Nanobody mutations against a cytosolic protein from Sporolactobacillaceae

The surface covered by the starting nanobody lay near the N-terminus of its target, a cytosolic protein from Sporolactobacillaceae. It comprised a helix bearing hydrophobic side chains, the polar and charged stretch after it, and a loop from later in the chain. Every structure and binding outcome described here was computed rather than measured.

Target sequence: MGMMSKLSAFFNSHVETSERNEDETLRTHYYKTTKDKLMDGIQSLIASEERFSLLDASKERGEISVNVVRGKKGFLVITVVNVRPFKTSVDISFTVEKGMNLGYGQKMIRQFYQRLDKEYTFVGVGINEQ

Starting nanobody: QVQLVESGGGLVQAGGSLKVSCAASGRNIDIPVMAWFRQAPGKEREFVSGIRRSGVSIYADSVKGRFTISRDNTKNTVSLQMDSLKPEDTAVYYCAAARRPRYSDTPEGYFDYWGQGTQVTVSS

Residues are numbered sequentially along each chain, with no antibody numbering scheme. Each trial mutated the working design, meaning the best design so far, which at first was the starting nanobody.

Trial 1 made R52D in CDR2, and the predicted outcome for engagement of the target was a loss. The arginine had hydrogen-bonded to the backbone of target F10 and rested against F10 and H14. The variant could not be placed reliably on the target, but aspartate is shorter and cannot donate a hydrogen bond as arginine does, which may explain the loss.

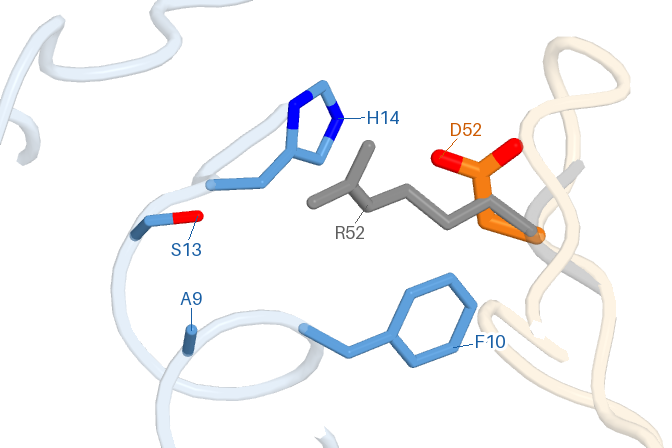
R52D overlaid on the earlier pose near target F10 and H14, with the old side chain gray, the new one orange and target residues blue. Only one of the repeated predictions is pictured each time, with dashes for its possible hydrogen bonds; the discussion ignores those that don't recur across predictions.

Trial 2 combined R100H and F111Y in CDR3. Benchmarked against the working design, the variant ranked lower for predicted binding. Binder R100 had formed a salt bridge with target E22, and F111 had lain against target F11. The new arrangement was uncertain, and either the loss of charge or the added hydroxyl could have been responsible.

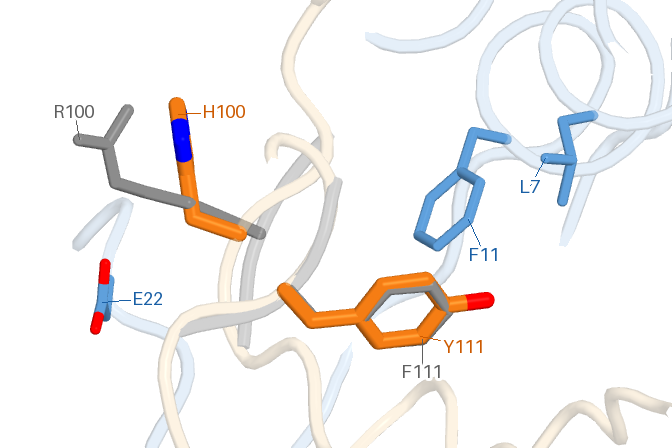
R100H and F111Y overlaid on the earlier pose, with target L7, F11 and E22.

Trial 3 made F111E, and the computed change in binding was a decrease. No dependable structure emerged. Replacing the ring beside target F11 with a carboxylate probably put a charge where it would be poorly solvated.

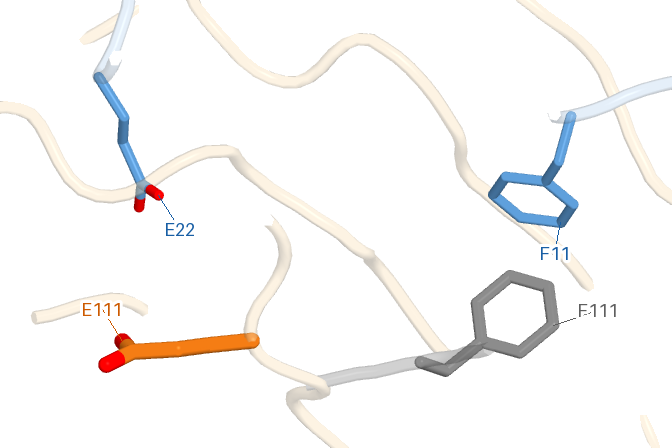
F111E overlaid on the earlier pose, with target F11 and E22.

Trial 4 paired R99V with Y103F in CDR3, and predicted affinity rose. Valine gave up the arginine's salt bridge and only grazed target E22, while binder R27 gained a salt bridge to that glutamate. Binder Y103 had touched target M100; phenylalanine, lacking the hydroxyl, also met N12 and L102. Elsewhere, binder D30 shifted a hydrogen bond from the backbone of target N21 to that of E19. A less polar ring may suit the target's methionine and leucine, but neither mutation was tested alone. Both were carried forward.

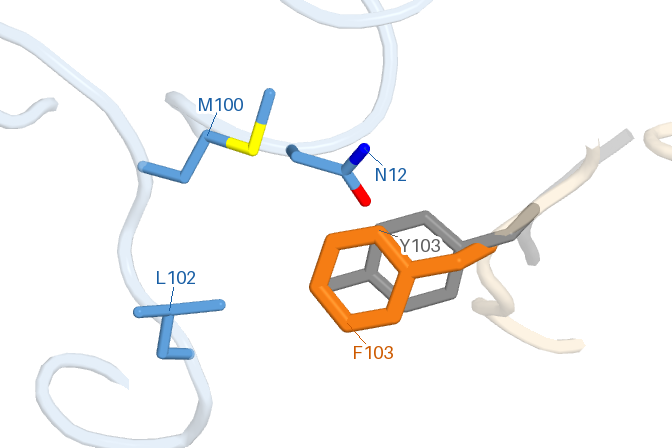
Y103F with target N12, M100 and L102.

Trial 5 made Y110N in CDR3, and modelled binding seemed far weaker than for the working design. The tyrosine had leaned on target F11. The variant had no trustworthy placement, so what asparagine did there remained unclear.

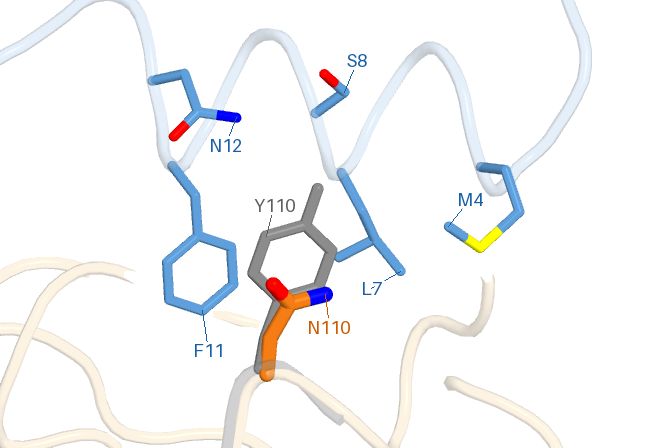
Y110N overlaid on the earlier pose, with target M4, L7, S8, F11 and N12.

Trial 6 combined I58N and Y59N in CDR2, and the predicted result was a loss of binding. Binder I58 had contacted target L7 and F10, whereas asparagine kept only F10. Position 59 went from brushing target M3 to having no consistent partner. Reduced hydrophobic cover of the helix is a plausible cause, although the two effects could not be separated.

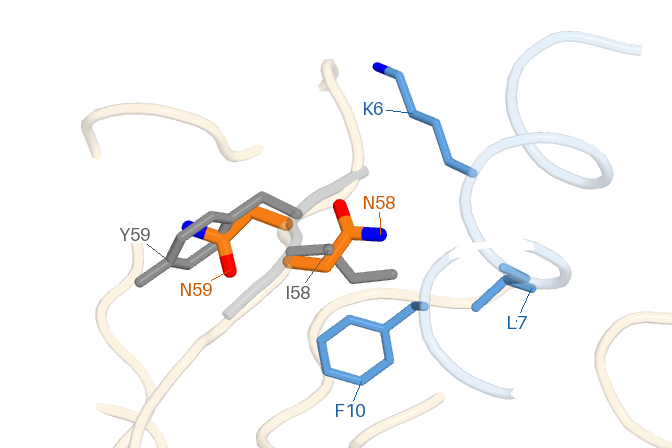
I58N and Y59N with target K6, L7 and F10.

Trial 7 made F111I, which ranked above the working design for predicted binding. Isoleucine kept the contact with target F11. Elsewhere, binder I58 traded target L7 for K6, the backbone of binder R102 regained a hydrogen bond to target N12 lost in trial 4, and binder N28 and D30 lost polar interactions with target R20. These exchanges did not clearly explain the gain, though a smaller hydrophobic side chain may have fitted better. F111I joined the working design.

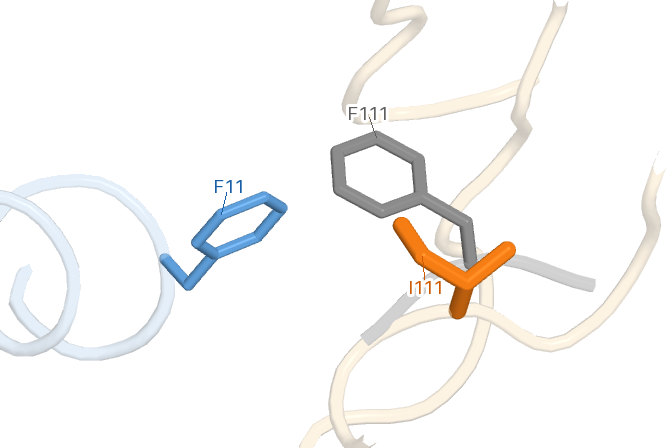
F111I with target F11.

Trial 8 paired R27S in CDR1 with R100G, and the computed change in binding was a large decrease. Both arginines had formed salt bridges with target E22, and neither replacement maintained contact with the target. With position 99 already a valine, the glutamate had probably run out of positive partners. Glycine may also have loosened CDR3.

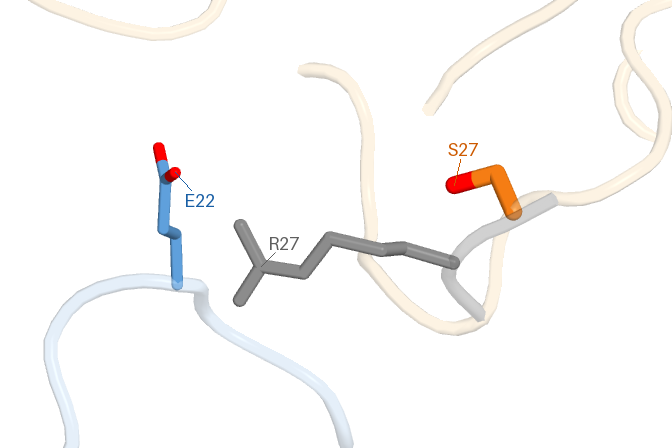
R27S with target E22.

Trial 9 made S104Y in CDR3, and predicted affinity fell. Serine had only skimmed target M4, and tyrosine found no lasting contact despite its size. The contacts offered little explanation for the decline.

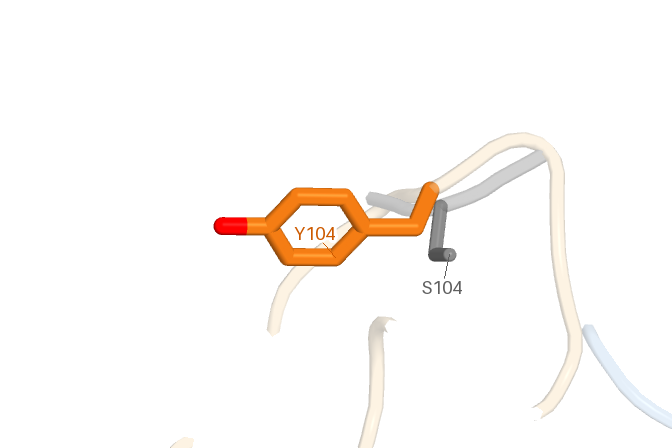
S104Y, with no target residue close enough to be drawn.

Trial 10 made R102E in CDR3, and modelled binding appeared much weaker than for the working design. The arginine's backbone had hydrogen-bonded to target N12, which the glutamate scarcely reached. Because that bond did not use the side chain, the charge reversal may have acted indirectly, by shifting the loop or repelling the target's acidic residues.

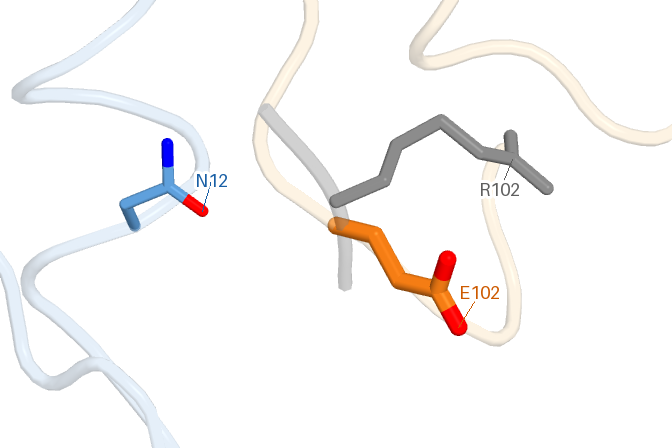
R102E with target N12.

Trial 11 made Y110N in the design now carrying I111, and the predicted outcome for engagement was an improvement. Asparagine preserved the contact with target F11. Binder I58 recovered target L7, and the backbone hydrogen bond to target N12 passed from binder R102 to F103, while binder R52 lost a hydrogen bond to target S13. Only F111I distinguished this variant from the one in trial 5, so the value of Y110N depended on its neighbor. A mutation rejected in one background can be worth revisiting in another, and this time it was kept.

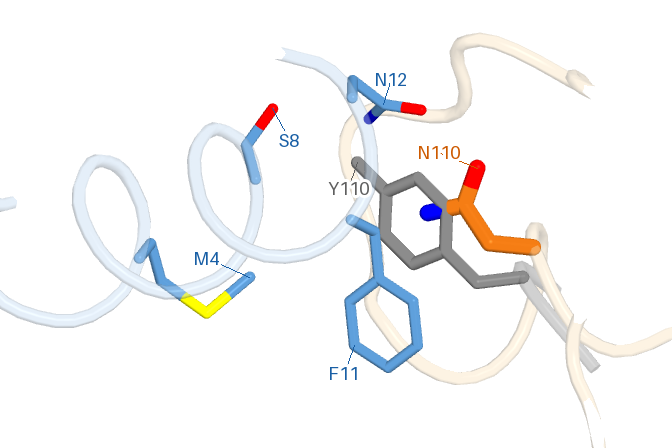
Y110N with target M4, S8, F11 and N12.

Trial 12 combined D30N in CDR1 with R52S. Set against the working design, the variant ranked far lower for predicted binding. Binder D30 had hydrogen-bonded to target S18 and the backbone of E19 and R20, while R52 had held target F10 and H14. The variant's position was unresolved. Asparagine removes a charge and serine removes both charge and reach, so either site could have suffered.

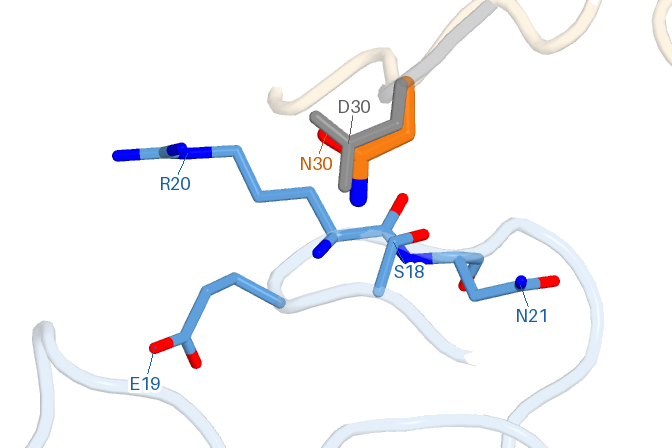
D30N overlaid on the earlier pose, with target S18, E19, R20 and N21.

Trial 13 paired R52L with I111L, and the computed change in binding was a steep decrease. No reliable complex was obtained. A leucine side chain cannot reproduce the arginine's hydrogen bond to target F10, a plausible problem given the earlier losses involving position 52. Altered branching at position 111, beside target F11, may also have contributed.

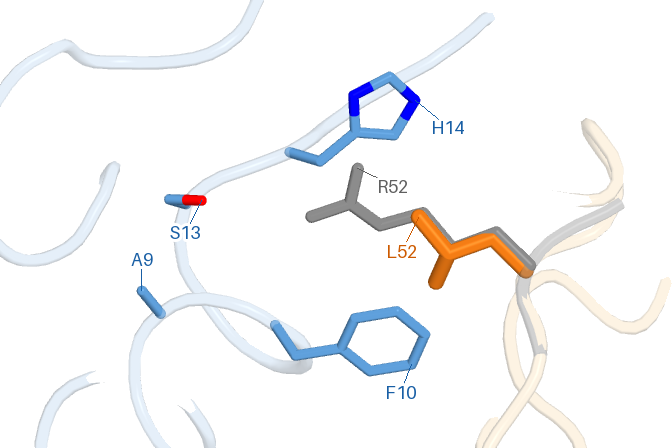
R52L overlaid on the earlier pose, with target A9, F10, S13 and H14.

Trial 14 made D30Q, and predicted affinity fell sharply. The variant could not be positioned with certainty, but here the mutation at position 30 stood alone. A short carboxylate is well suited to accepting hydrogen bonds from a serine and backbone amides, and the longer, neutral glutamine probably matched target S18 through R20 poorly.

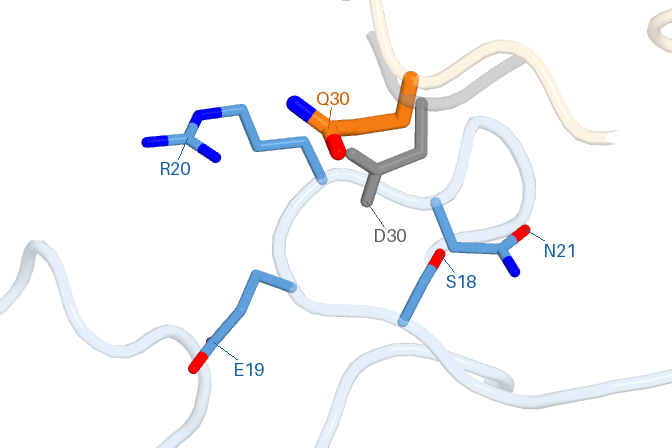
D30Q overlaid on the earlier pose, with target S18, E19, R20 and N21.

Trial 15 made I111Y, and modelled binding strength seemed far below that of the working design. Isoleucine had sat against target F11, and the variant gave no convincing placement. Tyrosine was perhaps too bulky and polar, consistent with isoleucine outranking phenylalanine and glutamate falling below it.

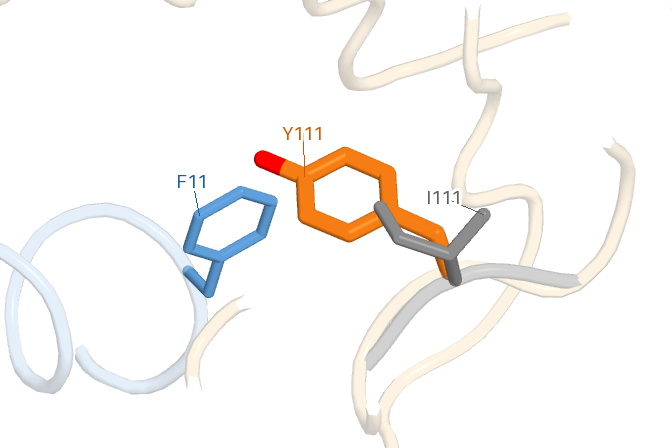
I111Y overlaid on the earlier pose, with target F11.

The best design overall came from trial 11 and carried R99V, Y103F, Y110N and F111I. It ranked far above the starting nanobody for predicted binding, and its interface was modelled with confidence.

Final nanobody: QVQLVESGGGLVQAGGSLKVSCAASGRNIDIPVMAWFRQAPGKEREFVSGIRRSGVSIYADSVKGRFTISRDNTKNTVSLQMDSLKPEDTAVYYCAAAVRPRFSDTPEGNIDYWGQGTQVTVSS

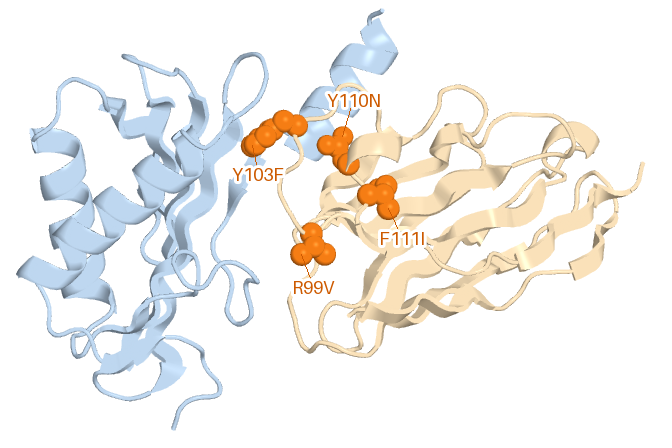
The final complex, with the target pale blue, the binder pale orange and the side chains that differ from the start as orange spheres.

The predictions favored hydrophobic cover for target L7, F10 and F11, supplied by binder V33, F47, I58, A98, P107 and I111. Position 111 did best with isoleucine, and asparagine at 110 helped only once that isoleucine was present. Binder F103, introduced together with V99, spanned target N12 and the loop from M100 to L102.

Around that patch, the predictions favored specific polar partners: aspartate at binder position 30 for target S18 through R20, arginine at 52 for the backbone of target F10, and arginines at 27 and 100 for target E22. Binder R53 paired with target E16 but was never varied. The changes to avoid, on this computed evidence, were acidic residues at 52, 102 or 111, tyrosine at 104 or 111, amides at 30, paired asparagines at 58 and 59, and removal of both arginines facing target E22.